Q: The target is a YCII-related domain-containing protein from an unclassified Corynebacterium, possibly just one domain of it.
Target sequence: MKTFLITYMYDTESSTIDQLRPPHRVFLAQLKEEGKLVGSGRLVEGTGAGNAIIILQLSENSTIADVENLLEDDPFCNHNAIDGRTIQVWDPTLKIWD
Starting 91-residue minibinder: SAYEAVVDIFERSRVLSDEDIEIIRQAVDEFIEELRSADPEERKDIRIDATWLAKLIELMLRRDEMSPENRRILQELYRRLEREIKESEQQ

The two are predicted to dock like this:
Amino acid sequence: MKTFLITYMYDTESSTIDQLRPPHRVFLAQLKEEGKLVGSGRLVEGTGAGNAIIILQLSENSTIADVENLLEDDPFCNHNAIDGRTIQVWDPTLKIWD
Amino acid sequence: SAYEAVVDIFERSRVLSDEDIEIIRQAVDEFIEELRSADPEERKDIRIDATWLAKLIELMLRRDEMSPENRRILQELYRRLEREIKESEQQ
């Protein structure tokens, strides 16, 4: 399995983000039921950049381009509601999940 | 919103009660009314949200426990919502 860390950046006061949050949660729920979602959530406090993270676990032959295509189904993305995102391959050498 | 309540039910429960089914019915009824009454410009956004609600109901049907009667009701709500979404595309 190959793990990806996605970080979203958006205006935390955006009414568009707030309106899209319910269908965005359904998009994530679908990934969870497909066994692709390790976790997701908002970054509510800290010294780093970013407003939310999504952690995916996909097949070993998956690429960053595959993740880009998958994220096009996210309402946050296909309504152009986010200011930016980053996608990184992550090697979780210590984890409490499978 | 009724939609938000349905998402909360899915996230917090693996067993759907009679009350949960009525919350879902309310959300479906609200989206159907909005699809039928919306101006063409607004209808696209309403259809997108309704499509995601339909996907959530489908997930519930696969994942959650419920009485046989509630399963039949939820299946009918799913079919009604899907039909109205498709009809809204033909406007």
Where is the site?

A: On the target's helices. Binder helices 1 and 3 cover a nonpolar patch of target P22, P23, V26, F27 and P75, flanked by charged R25 and E33 and polar Q30 and H79. All structures and binding effects here are computed, not measured.

Q: Each round mutates the reference, the best binder so far. First is K44R, in helix 3, where the lysine has no steady target contact. Does it improve predicted recognition?

A: No, recognition is about the same. Arginine keeps the charge and makes no lasting contact either. The starting design remains the reference.

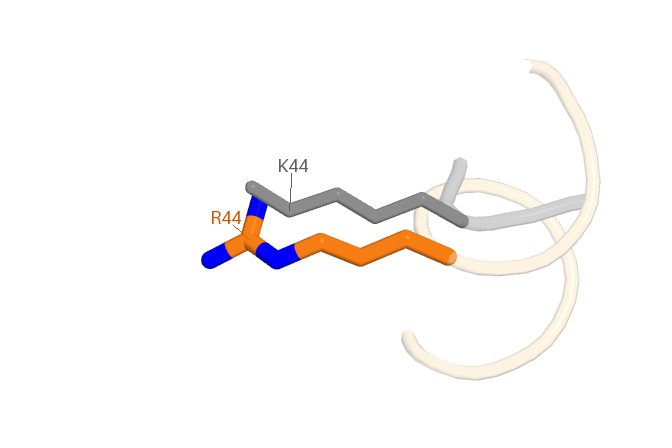
Binder K44R, with no target residue in range; close-ups show old side chains in gray, new ones in orange and target residues in blue. In every panel, a dashed line is a polar contact in that particular model; the text counts only contacts that most of the models share.

Q: V6, in helix 1, also lacks a steady contact. Is the V6A variant predicted to bind more strongly?

A: Yes, far more strongly, and it becomes the reference. A6 stays off the target, but binder K55 now packs on target V26 and Q30 and hydrogen-bonds to Q30. Alanine suits helices better than valine and takes less room, so the helices may settle differently.

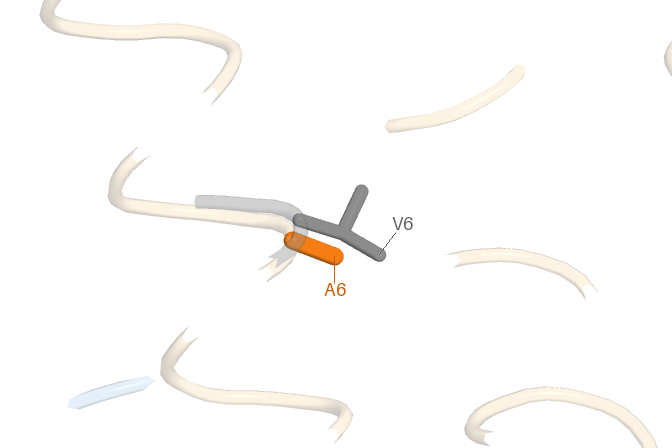
Binder V6A, with no target residue close enough to draw.

Q: W52, in helix 3, lies against target P23, V26, F27, D73 and P75. Is W52F expected to bind more tightly than the reference?

A: No, predicted binding is far weaker. Phenylalanine keeps those contacts except D73. Its smaller ring probably fills the nonpolar patch less completely.

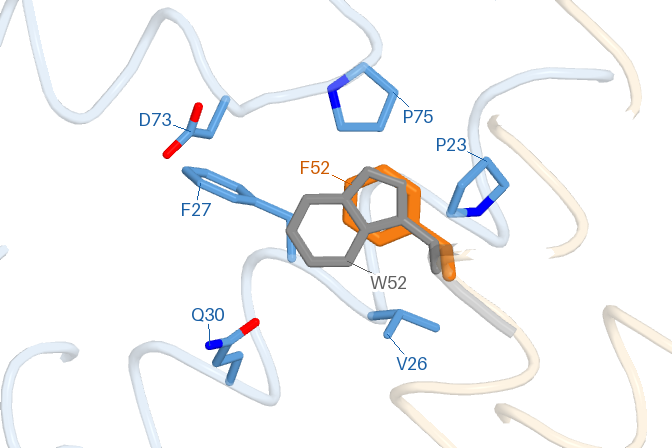
Binder W52F with target P23, V26, F27, Q30, D73 and P75.

Q: In helix 1, E4 rests on target P22 and D8 forms a salt bridge with target R25. Is E4Q/D8I bad news for predicted binding?

A: Yes, binding suffers. Q4 still rests on P22, but I8 only grazes R25, and binder K55 loses its hydrogen bond. Removing two negative charges near an arginine is a plausible cause, though neither mutation is tested alone.

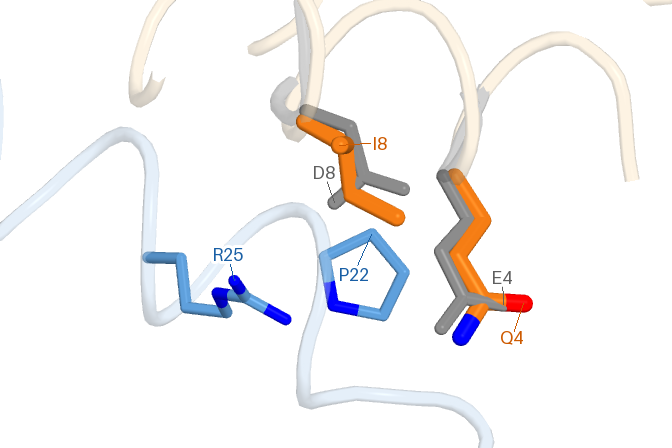
Binder E4Q/D8I with target P22 and R25.

Q: K55, in helix 3, has those contacts with target V26 and Q30. Does K55F improve predicted recognition?

A: No, recognition worsens sharply. The variant has no reliable placement on the target, so its contacts cannot be read. A rigid ring may fit poorly where a flexible chain with a polar tip lies.

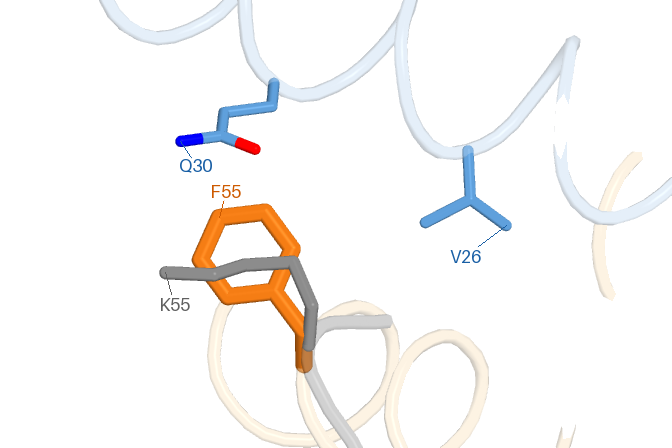
Binder K55F with target V26 and Q30.

Q: D8E/K55L changes the binder's partners for target R25 and for V26 and Q30. Is it predicted to bind more strongly?

A: No, it appears to bind far more weakly, with an uncertain binding mode. Glutamate keeps the charge, whereas leucine cannot hydrogen-bond to Q30. That makes K55L the likelier cause, but the pair cannot be separated.

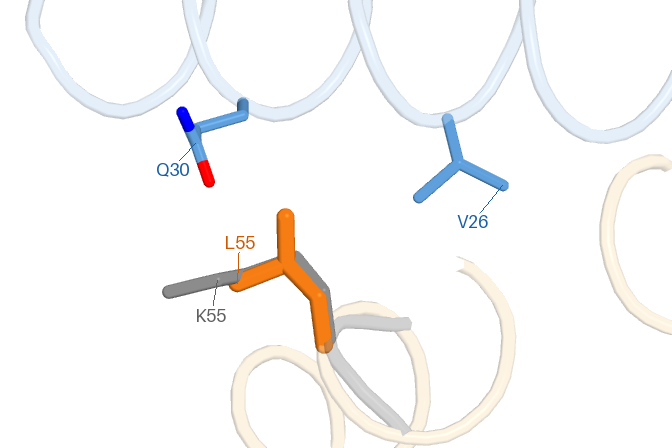
Binder K55L with target V26 and Q30, the variant laid onto the earlier design's pose.

Q: R63, in helix 3, forms a salt bridge with target E33. Is R63H expected to bind more tightly than the reference?

A: No, predicted binding is essentially unchanged, so R63 stays. H63 packs against E33 and hydrogen-bonds to it, while binder R62 takes over the salt bridge. This may offset the loss of K55's hydrogen bond and of binder F10's contacts with target A29 and E33.

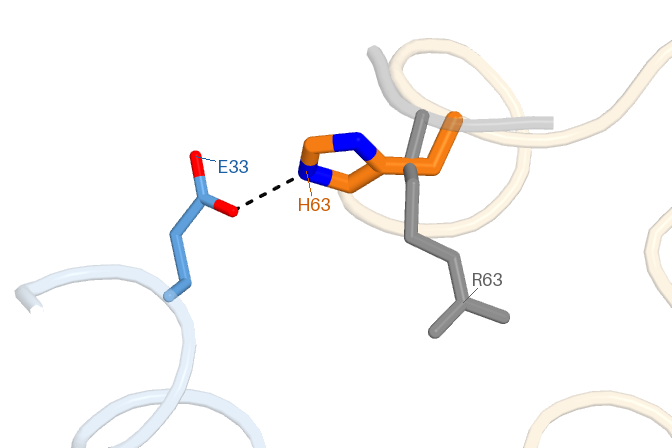
Binder R63H with target E33.

Q: D39 sits in a loop, without steady target contact. Is D39S bad news for predicted binding?

A: No, it is neutral, and the reference stands. Serine does not engage the target either, so this charge seems to matter little.

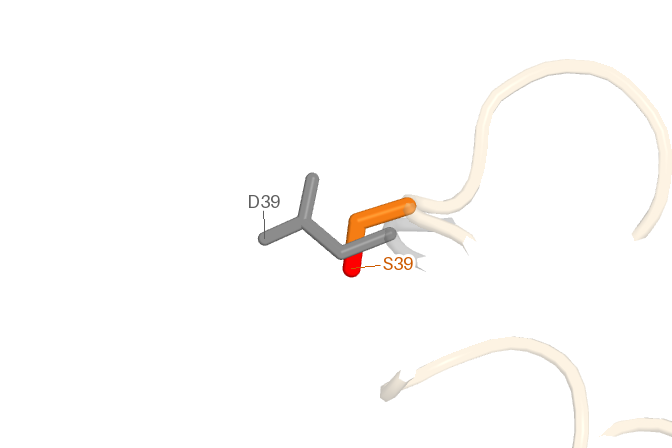
Binder D39S, with no target residue close enough to draw.

Q: F10, in helix 1, packs on target A29 and E33, and W52 covers the nonpolar patch and D73. Does F10Y/W52Y improve predicted recognition?

A: No, recognition worsens. Y10 keeps A29 and hydrogen-bonds to E33, while Y52 keeps the patch and hydrogen-bonds to the D73 backbone. However, binder K55's hydrogen bond and R63's salt bridge disappear. The new bonds apparently fail to compensate, and either mutation could be responsible.

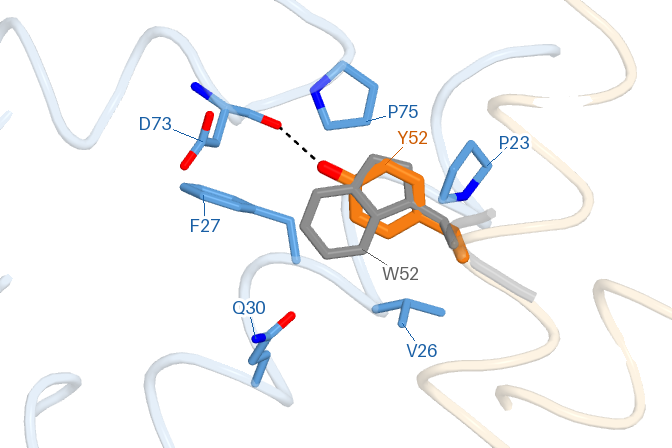
Binder W52Y with target P23, V26, F27, Q30, D73 and P75.

Q: K55N replaces the lysine lying across target V26 and Q30. Is it predicted to bind more strongly?

A: No, it appears to bind more weakly. Asparagine only brushes both residues. It can form hydrogen bonds, but probably lacks the reach.

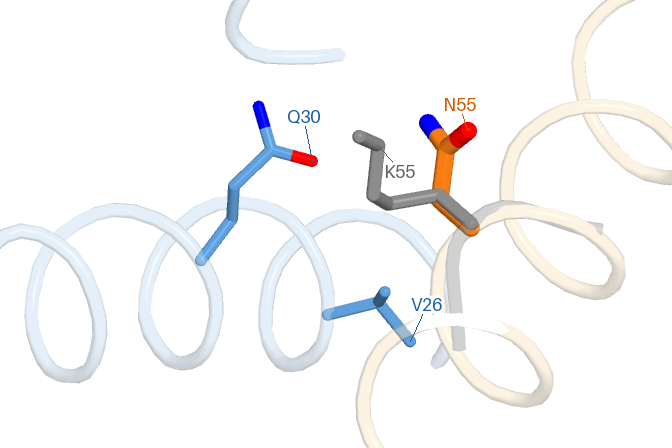
Binder K55N with target V26 and Q30.

Q: In helix 3, I48 packs on target H79, and D49 skims target L20, P23 and H79. Is I48T/D49Q expected to bind more tightly than the reference?

A: Yes, predicted binding is tighter, and this becomes the reference. T48 still packs on H79, and Q49 lightly touches target Q19 and P23. Such similar contacts do not explain the gain. Shedding a charge beside nonpolar residues may help, but neither mutation can be credited alone.

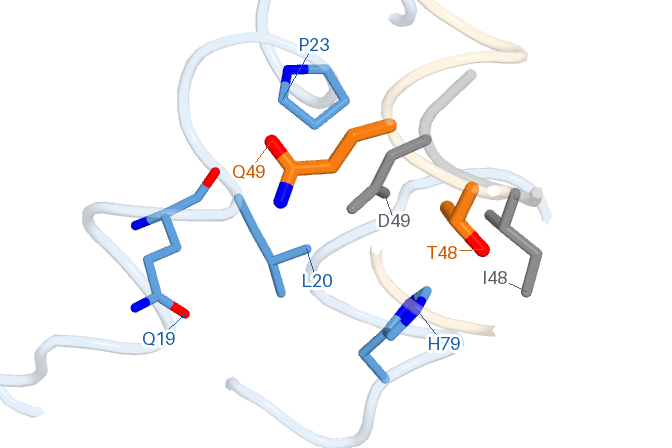
Binder I48T/D49Q with target Q19, L20, P23 and H79.

Q: In this reference, W52 touches target P23, V26, F27 and P75. Is W52F bad news for predicted binding here?

A: Yes, binding suffers. Phenylalanine touches the same residues, but binder K55 loses its hydrogen bond to Q30. D73 is no longer involved, which suggests that tryptophan's breadth itself matters.

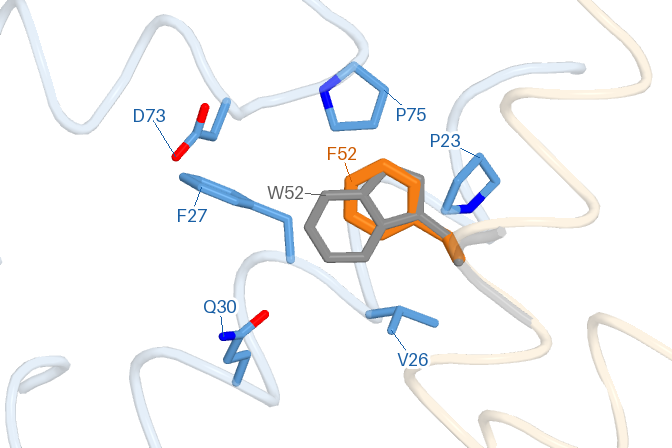
Binder W52F with target P23, V26, F27, Q30, D73 and P75.

Q: K55 still packs on target V26 and bonds to Q30. Does K55S improve predicted recognition?

A: No, recognition worsens greatly. Serine has no steady contact, and the interface shifts. Binder V7, E11 and R14 gain contacts with target V26, R25 and E33, respectively, while F10 leaves E33, T48 leaves H79 and W52 leaves V26. Lysine's length and polar tip together seem to hold the binder in position.

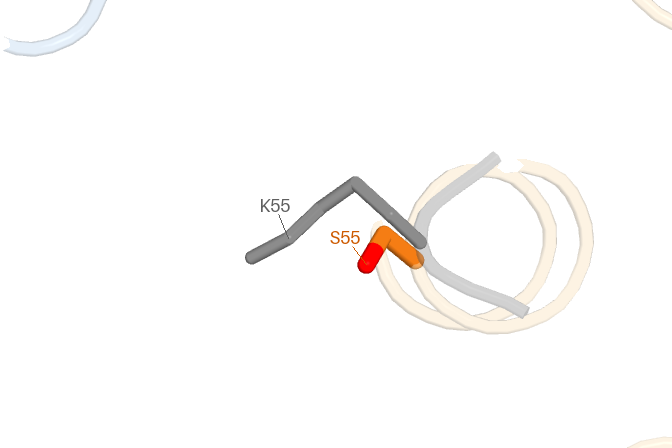
Binder K55S, with the old binder laid onto the new pose and no target residue close enough to draw.

Q: F10 packs on target A29 and E33, and D45, in helix 3, hydrogen-bonds to target H79. Is F10N/D45H predicted to bind more strongly?

A: No, it appears to bind more weakly. N10 just grazes A29, H45 has no steady contact, and binder T48 leaves H79. Binder R62 replaces R63 in the E33 salt bridge, and V7 gains target P22. Both mutated positions lose contacts, so either could account for the drop.

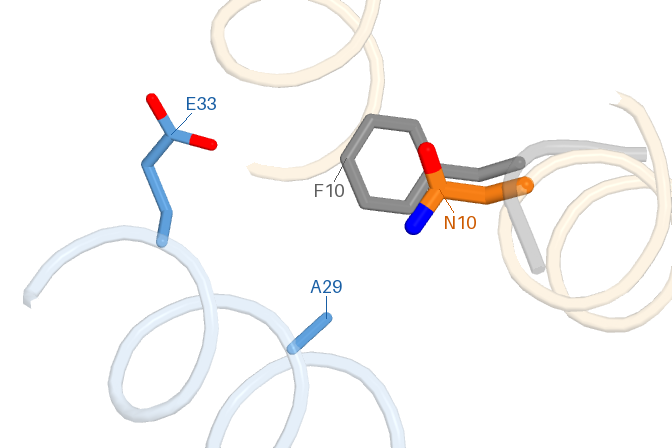
Binder F10N with target A29 and E33.

Q: K44 still has no steady target contact. Is K44R expected to bind more tightly than the present reference?

A: No, predicted binding is essentially unchanged, and the lysine stays. Arginine again preserves the charge without finding a partner.

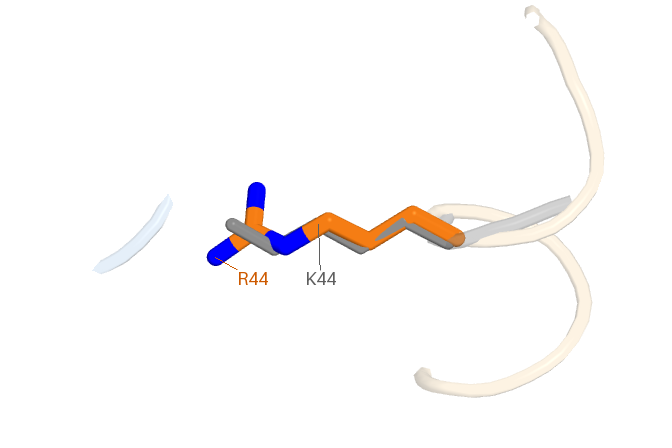
Binder K44R, with no target residue close enough to draw.

Q: D45L replaces the aspartate bonded to target H79. Is that bad news for predicted binding?

A: No, binding rises, and this becomes the reference. L45 packs on target Q19 and L20. Binder T48 takes up the hydrogen bond to H79 and reaches target P75, and K44 packs on H79, although L59 leaves target A29 and E33. Leucine likely adds nonpolar burial while threonine satisfies the histidine.

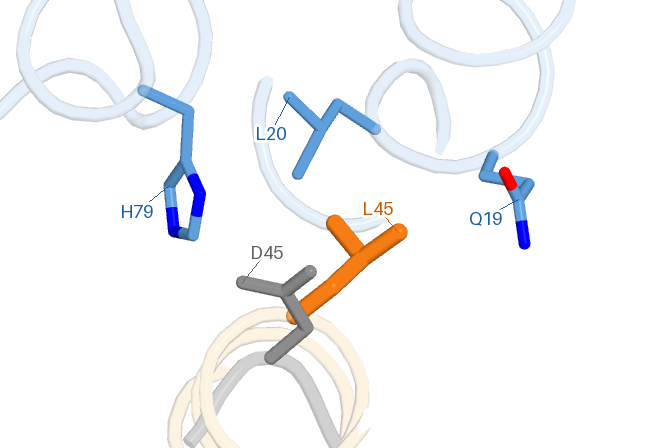
Binder D45L with target Q19, L20 and H79.

Q: L45 now lies on target Q19 and L20. Does L45H improve predicted recognition?

A: No, recognition worsens. H45 keeps only L20. Binder K44 leaves H79, T48 leaves P75 and Q49 leaves Q19, while L59 regains A29 and E33. A flat, polar ring probably fits this edge less snugly than leucine.

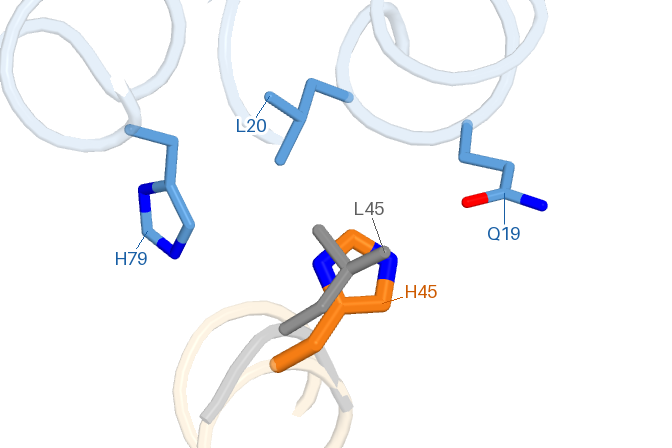
Binder L45H with target Q19, L20 and H79.

Q: Which design is best overall?

A: The one carrying V6A/D45L/I48T/D49Q. It is predicted to bind far better than the start, with a confidently modelled interface.
Final sequence: SAYEAAVDIFERSRVLSDEDIEIIRQAVDEFIEELRSADPEERKLIRTQATWLAKLIELMLRRDEMSPENRRILQELYRRLEREIKESEQQ

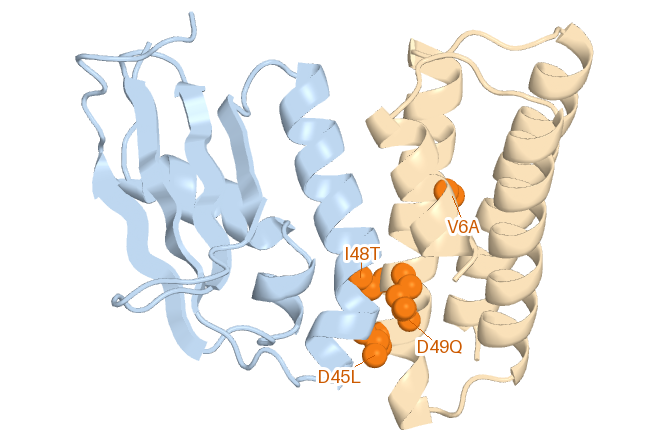
The final complex, with the target pale blue, the binder pale orange and side chains that differ from the start as orange spheres.

Q: What does this target want from a binder?

A: The predictions favor a broad tryptophan at binder position 52, over target P23, V26, F27 and P75, and a long lysine at 55, across target V26 and Q30. They favor leucine at 45 against target Q19 and L20, and alanine at 6, away from the interface. T48 and Q49, which help as a pair, meet target H79 and P75, and Q19 and P23, respectively.

Around these, the modelled interface keeps acidic D8 and E11 at target R25, F10 on target A29 and E33, and a basic or hydrogen-bonding partner for E33 at 63. Binder Y3, V7, L56 and L59 add packing, though none is varied.

The predictions argue against smaller rings at 52, short or purely nonpolar side chains at 55, and histidine at 45. Removing the acid at 8 or the ring at 10 also looks risky, on evidence from paired mutations only.